A nanobody against UPF0235 protein SAMN02745702_02688

The target is UPF0235 protein SAMN02745702_02688, from Desulfovibrionaceae.

Target sequence: MPLPEYAKQHDSEHWTLDVWVQPGAKKSQVEGLHDGCLKIRLMAPAVENKANKALVAFIAKELSLKKNKVQIFRGEKNRRKTVMVEAGAEPSWPV

Starting nanobody, numbered sequentially along the chain: QVQLQESGGGLVQPGGSLRLSCAASGDFLRLPAVGWYRQAPGHQRELVAVKNVPDPDEYTESVKGRFTISRDNARKMVYLQMNSLKPEDTAVYYCNAVSRRLLDDGIKEYEYWGQGTQVTVSS

This is the structural model for those sequences.
């Protein structure tokens, strides 16, 4: 299967996802694609660091990875973020 | 917590080759940037090469085509293959790595350095 538009593999253990994040939701969920990014609504306050921590936890859960395998690489202060994940096999992409 | 230890330095004639190795301890896969810097006497420490993930690798102009950086995630190793060495490559070479952590007050970058290994290119 080809990778989703939002995902890239960089080496055997490193993958990135481009995400579009909207905090302040009643529940955290994937909402499809937005401008080539994986759109995610987060149940977290619109407070930068809390939303970022919730995003890391949400992505780790969605991909069945430990949280320490997920990091925000770029876009810490922006809705559009690049998230890097460590996985020895291709993650199960949500869409 | 990452510790870096270089090896492979030495004395070599101009035109020769050396391969530097850097052994990392700790969480190597969380290092989006690993690389090599060098410092000659009387000069500031300068970038030589960086193996980046996800960004492209970087080389200082004077080593392009002669040096190759590589990374072995399974062995937690960073290598610098140095070919066509010149006297101006003489320096202490330092392994370097950058990690990023999401803390309560934001993402912080941490730098780690090895102790250095001497490379001397001389007749």
């Amino acid at each position: 299967m080809p990778l989703p538009e939002y995902a890239k593999q960089h080496d055997s253990e490193h993958w990135t996802l481009d995400v579009w994040v909207q905090p302040g939701a009643k529940k955290s969920q994937v909402e499809g694609l937005h401008d080539g990014c994986l759109k995610i609504r987060l149940m977290a306050p619109a407070v930068e660091n809390k939303a970022n921590k919730a995003l890391v936890a949400f992505i780790a859960k969605e991909l069945s990875l430990k949280k320490n395998k997920v990091q925000i690489f770029r876009g810490e202060k922006n809705r559009r973020k690049t998230v890097m994940v460590e996985a020895g096999a291709e993650p199960s992409w949500p869409v | 917590q990452v510790q870096l230890q270089e090896s492979g330095g030495g004395l070599v004639q101009p035109g020769g080759s050396l391969r530097l190795s850097c052994a990392a301890s700790g969480d190597f896969l969380r290092l989006p940037a690993v690389g090599w810097y060098r410092q000659a006497p009387g000069h500031q420490r300068e970038l030589v090469a960086v193996k980046n993930v996800p960004d492209p690798d970087e080389y200082t102009e004077s080593v392009k085509g002669r040096f190759t950086i590589s990374r072995d995630n399974a062995r937690k190793m960073v290598y610098l293959q140095m070919n066509s060495l010149k006297p101006e490559d003489t320096a202490v070479y330092y392994c370097n790595a950058v990690s990023r952590r999401l803390l309560d007050d934001g993402i912080k970058e941490y730098e780690y350095w090895g102790q250095g290994t001497q490379v001397t290119v001389s007749s």

All structures and binding outcomes here come from computation, and none has been measured.

Round 1 makes L29V and R30D in CDR1, and predicted affinity falls sharply. In the parent sequence, Leu29 rests against target Glu13, His14 and Glu86, while Arg30 hydrogen-bonds to the backbone of target Asn68. The variant has no reliable pose. Shortening the leucine and bringing a negative charge near Glu86 could both hurt, and neither mutation is kept.

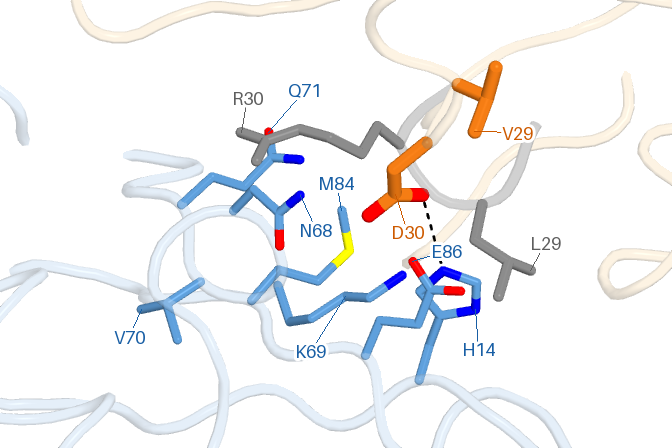
L29V and R30D near target His14, Asn68 and Glu86, with old side chains gray, new ones orange and target residues blue. Dashes in these pictures mark polar contacts in a single prediction; a bond that most other predictions lack is treated as absent in the text.

Round 2 combines P54Q and D55T in CDR2 with L102F in CDR3. The variant is predicted to bind far worse and is dropped. Pro54 had touched target His10, Thr16 and Phe73, Asp55 had a salt bridge to target Arg74, and Leu102 lay along a target helix at Asn52 and Lys53. With no dependable pose, the loss cannot be assigned to one mutation.

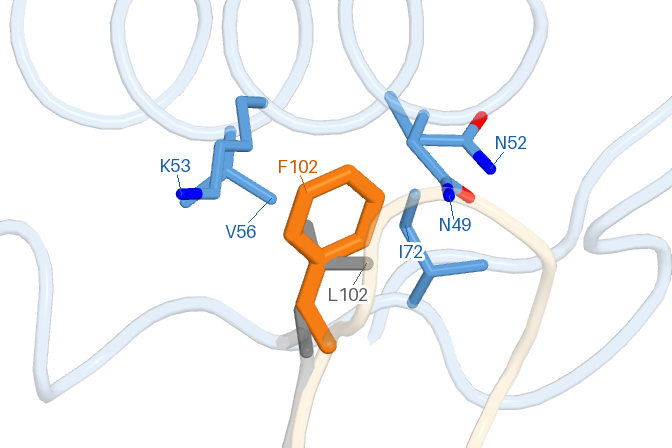
L102F, laid onto the earlier design's pose, near target Asn52, Lys53 and Val56.

Round 3 tries P32Y in CDR1, and predicted affinity rises. Both residues touch target Phe73, but tyrosine offers a broad aromatic face that plausibly suits this strand residue better. Binder Arg30 also gains a salt bridge to target Glu86 and Pro54 reaches target Met84, although Ile107 loses its backbone hydrogen bond to target Glu76. Tyr32 enters the parent sequence.

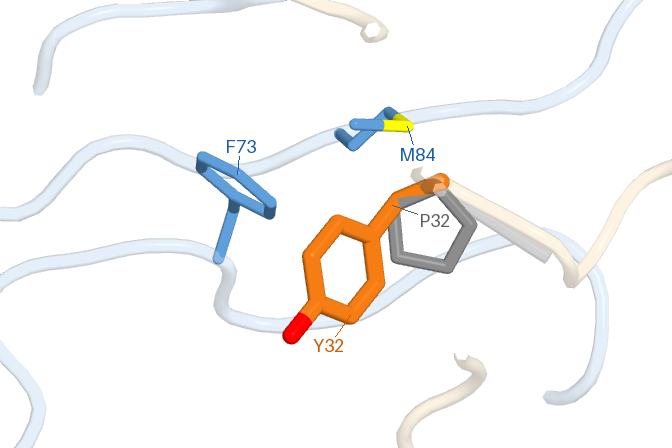
P32Y beside target Phe73 and Met84.

With Y32Q in round 4, the nanobody is predicted to bind worse. Glutamine still touches target Phe73, as does binder Asp55 now, but Pro54 loses target Met84. A flexible polar chain is probably a poorer partner for the phenyl ring, so Tyr32 stays.

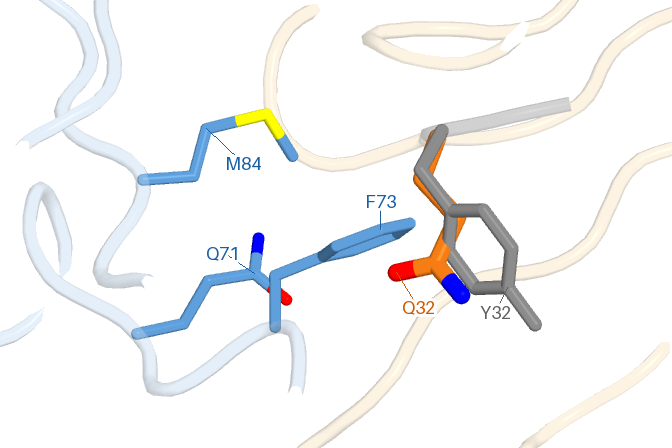
Y32Q near target Gln71, Phe73 and Met84.

Round 5 brings P54Y together with R100H and D105E in CDR3. Predicted affinity falls steeply, and no convincing pose emerges. Tyrosine may crowd the space Pro54 fills among target His10, Thr16, Phe73 and Met84, and histidine may be too short to replace Arg100's hydrogen bond to the Phe73 backbone. Asp105 had only grazed target Asn49. The set is discarded without its effects being separated.

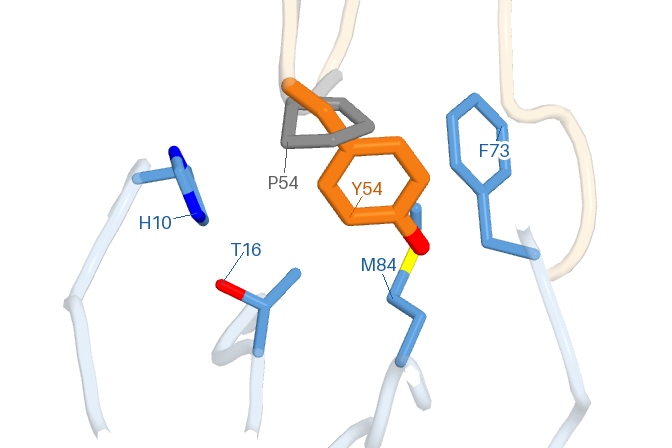
P54Y, laid onto the earlier design's pose, among target His10, Thr16, Phe73 and Met84.

Round 6 tests D104R in CDR3, which is predicted to bind worse. Asp104 had a backbone hydrogen bond to target Asn49 and a salt bridge to target Lys53. The variant's pose is uncertain, but a long cation beside that lysine is a likely source of repulsion. The parent sequence stands.

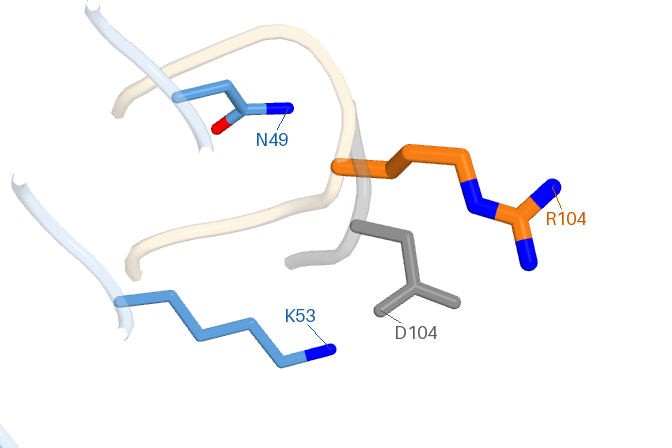
D104R near target Asn49 and Lys53.

In round 7, D104E leaves predicted affinity about the same. Glutamate preserves the bond to target Asn49 and the salt bridge, and also leans against target Lys53, while binder Pro54 loses target Met84. The longer acid seems tolerated without benefit and is not adopted.

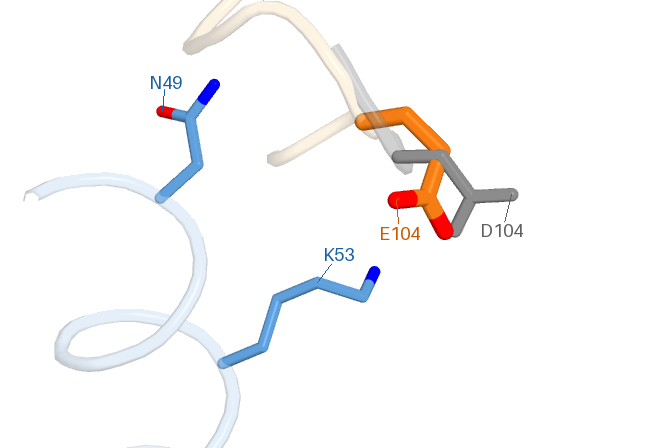
D104E with target Asn49 and Lys53.

Round 8 pairs V53I in CDR2 with G106R in CDR3, and the variant is predicted to bind better. Ile53 meets the same target residues as valine, His10, His14 and Met84, and may fill the space more fully. Gly106 had only brushed target Asn49, whereas Arg106 lies against target Lys77 despite their like charges. Binder Asp104 loses its salt bridge, but Asp105 settles against target Asn49 and Lys50 and hydrogen-bonds to target Asn52. Both mutations are carried forward, with the credit undivided.

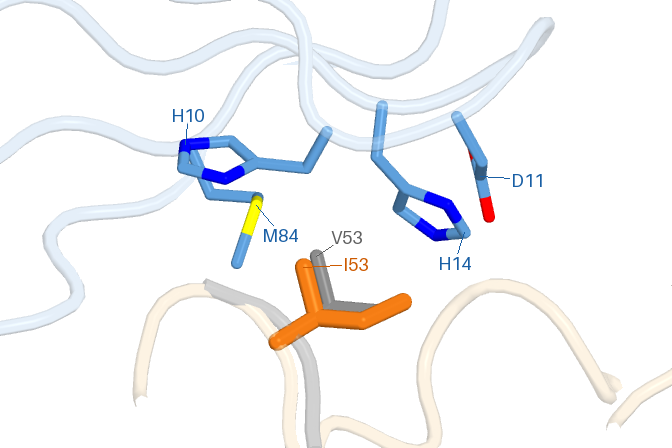
V53I among target His10, Asp11, His14 and Met84.

Round 9 makes I53V, P54V and K108R, the last in CDR3. Predicted affinity is essentially unchanged. Val53 keeps isoleucine's neighbors and adds a backbone hydrogen bond to target His10, while Val54 holds target His10 and Phe73 but not Thr16. Neither residue at 108 steadily touches the target. Binder Asp105 gains a salt bridge to target Lys53, perhaps offsetting packing lost across CDR3. The parent sequence is retained.

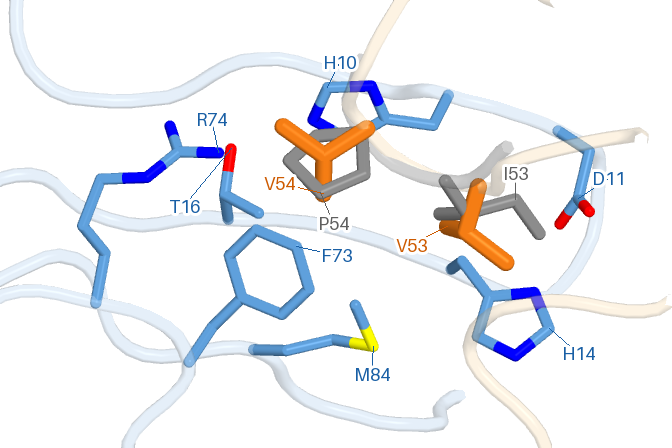
I53V and P54V near target His10, His14, Thr16, Phe73 and Met84.

Round 10 introduces D105Q, and predicted affinity falls. Asp105 had hydrogen-bonded to the backbone of target Ala51, Asn52 and Lys53, whereas glutamine merely touches target Asn49. A short, negative side chain is well suited to capping the exposed backbone amides at the start of a helix, which probably explains the loss. Asp105 stays.

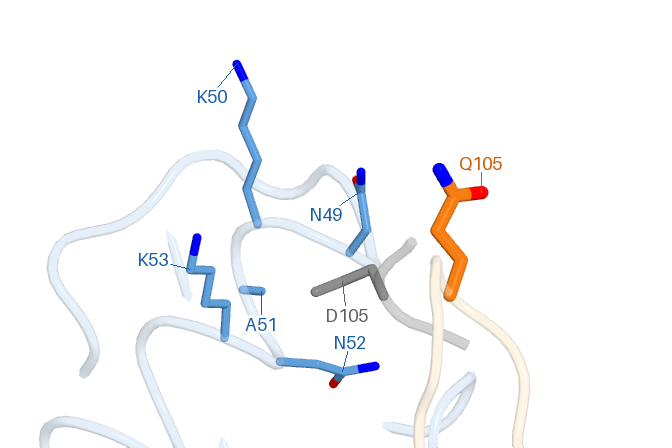
D105Q beside the target stretch from Asn49 to Lys53.

Round 11 applies P54V, D104G and K108R, giving a variant predicted to bind better. Val54 again touches target His10 and Phe73 without Thr16, and Arg108 makes no lasting contact. Asp104 had by now only skimmed target Asn49, and Gly104 only skims target Lys53. Binder Leu102 reaches target Val56, and Arg106 no longer sits near the like charge of target Lys77, though Arg100 and Asp105 shed some packing. Glycine may let CDR3 settle, but round 9 also differed at position 53, so its effect is not isolated. All three mutations join the parent sequence.

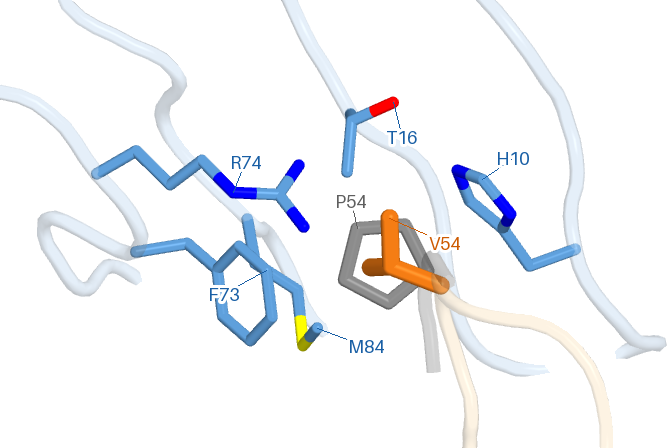
P54V near target His10, Thr16 and Phe73.

In round 12, D27Y in CDR1 accompanies N52I and V54A in CDR2. The variant is predicted to bind worse and is set aside. Binder Asp27 and Asn52 had no steady contacts, while Tyr27 hydrogen-bonds to target Asn68, Lys69 and Glu86, and Ile52 touches target Phe73. Ala54 keeps valine's partners. The added contacts do not explain the decline.

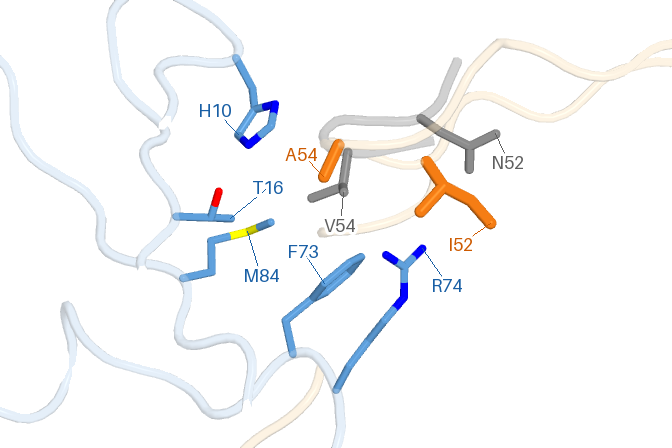
V54A and N52I near target His10, Phe73 and Met84.

For Y32H in round 13, predicted affinity falls. Histidine remains against target Phe73, and binder Arg100 regains its own packing there. As with glutamine, touching Phe73 is not enough, which suggests that tyrosine's larger, less polar ring matters. Tyr32 is retained.

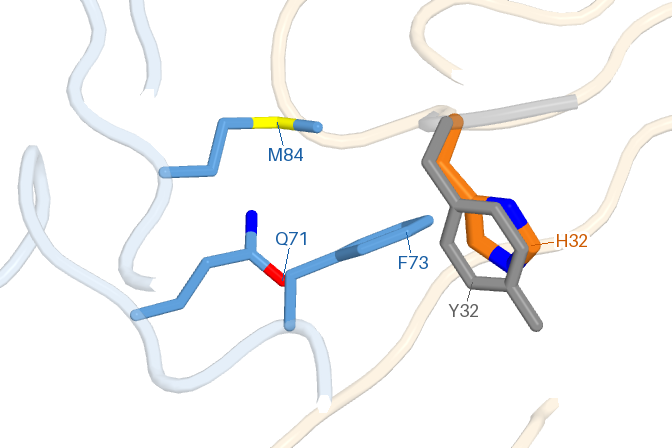
Y32H near target Gln71, Phe73 and Met84.

Round 14 takes D27Y and V54A, and the pair is predicted to bind much worse. Tyr27 adds a hydrogen bond to target Glu86, but Ala54 loses target His10 and keeps only Phe73. Poorer filling may contribute, though it hardly accounts for so large a drop. Neither mutation is kept.

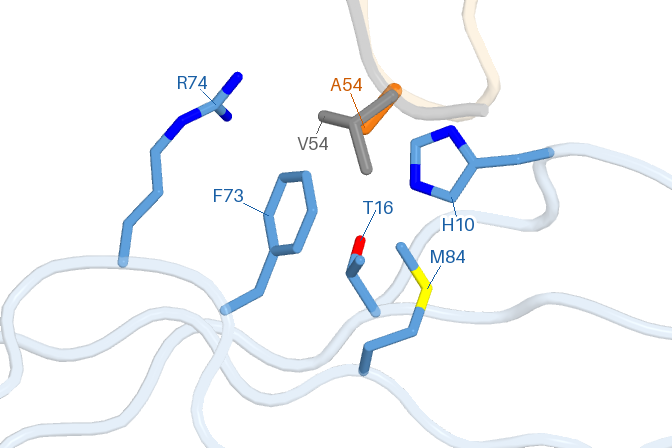
V54A among target His10, Thr16, Phe73 and Met84.

Round 15 couples D27Y with N52I. Predicted affinity falls even with Val54 in place. Tyr27 hydrogen-bonds to target Lys69 and Glu86, binder Ile52 just grazes target Phe73, and Asp105 gains contacts with target Lys50 and Asn52. These contacts offer no clear reason for the loss, and the parent sequence stands.

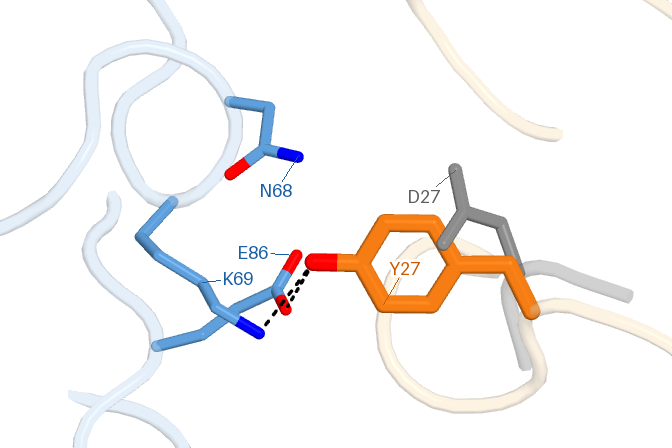
D27Y beside target Asn68, Lys69 and Glu86.

Round 16 isolates V54A, which is predicted to bind worse. Alanine still touches target His10 and Phe73. Binder Tyr32 picks up target His14, Met84 and Glu86, while Leu102 loses target Lys53. A methyl group probably fills the site less well than valine's branched side chain, so Val54 remains.

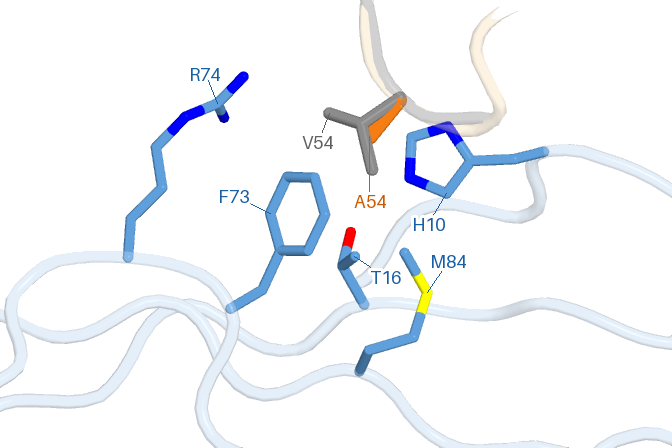
V54A near target His10, Thr16 and Phe73.

Round 17 joins D27Y to V98R in CDR3, and predicted affinity holds roughly level. Tyr27 hydrogen-bonds to target Glu86 and the Asn68 backbone, and binder Arg100 again lies against target Phe73. Neither valine nor arginine at 98 steadily engages the target, so any influence is probably indirect. The pair is not carried forward.

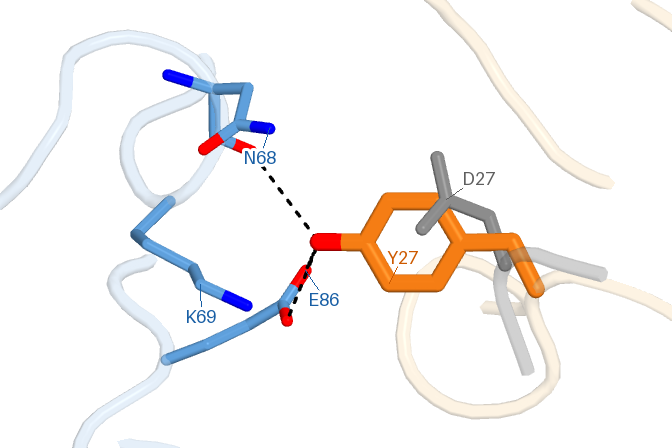
D27Y near target Asn68, Lys69 and Glu86.

In round 18, D27Y alone is predicted to bind worse. This time tyrosine, like the aspartate it replaces, finds no steady target contact, so its earlier hydrogen bonds look unreliable. Binder Leu102 loses target Lys53 and Val56, and Arg106 returns to the like charge of target Lys77. How a CDR1 mutation would cause these shifts is unclear. Asp27 stays.

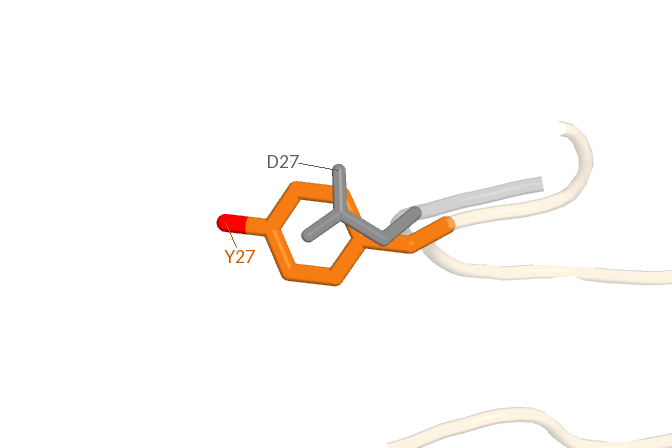
D27Y, with no target residue close enough to be drawn.

Round 19 makes R30K and G104I, and predicted affinity falls. Lys30 preserves arginine's bonds to target Asn68 and Glu86 but comes near the positive charge of target Lys69. Ile104 lacks even glycine's light touch on target Lys53, and binder Leu102 and Asp105 lose part of their hold on the helix. Repulsion or a less flexible CDR3 could be responsible, and neither mutation is kept.

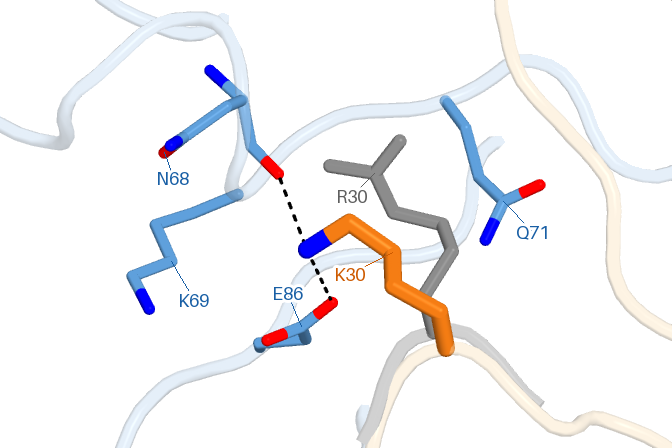
R30K near target Asn68, Lys69, Gln71 and Glu86.

The best design is the parent sequence from round 11, carrying P32Y, V53I, P54V, D104G, G106R and K108R. It is predicted to bind far better than the starting nanobody, with a confidently modelled interface.

Final sequence: QVQLQESGGGLVQPGGSLRLSCAASGDFLRLYAVGWYRQAPGHQRELVAVKNIVDPDEYTESVKGRFTISRDNARKMVYLQMNSLKPEDTAVYYCNAVSRRLLGDRIREYEYWGQGTQVTVSS

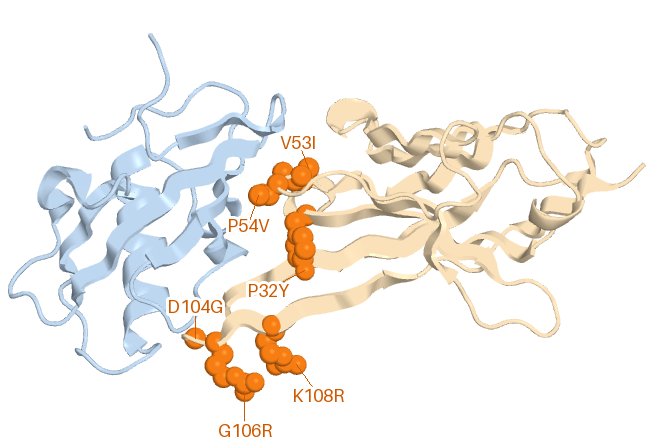
The final complex, with the target pale blue, the binder pale orange and side chains that differ from the start shown as orange spheres.

The predictions favor a binder that covers the target's strands around His10, His14, Phe73 and Met84 while holding the helix near Asn52. On the strands, they favor a large aromatic ring at binder position 32, where tyrosine outdoes proline, glutamine and histidine, and medium-sized nonpolar side chains at 53 and 54. At the helix, they favor a short acid at 105 to bond with the target backbone, with Leu102 alongside against target Lys53 and Val56. Glycine suits binder position 104, where a salt bridge appears dispensable.

Other binder residues support the modelled interface, though none is tested alone. Leu29 rests against target His14, Arg30 and Asp55 pair with target Glu86 and Arg74, and framework Asn73 hydrogen-bonds to target Asp11 and Glu13. Arg100 bonds to the backbone of target Phe73, and Ile107 lies against target Ile72 and Glu76.

The predictions argue against alanine at binder position 54, arginine at 104 and glutamine at 105. Glutamine and tyrosine at 54 are suspect too, but appear only alongside other mutations. Tyrosine at 27 never raises predicted affinity despite its frequent hydrogen bonds, so extra contacts at the edge of this site are not in themselves a reason to keep a mutation.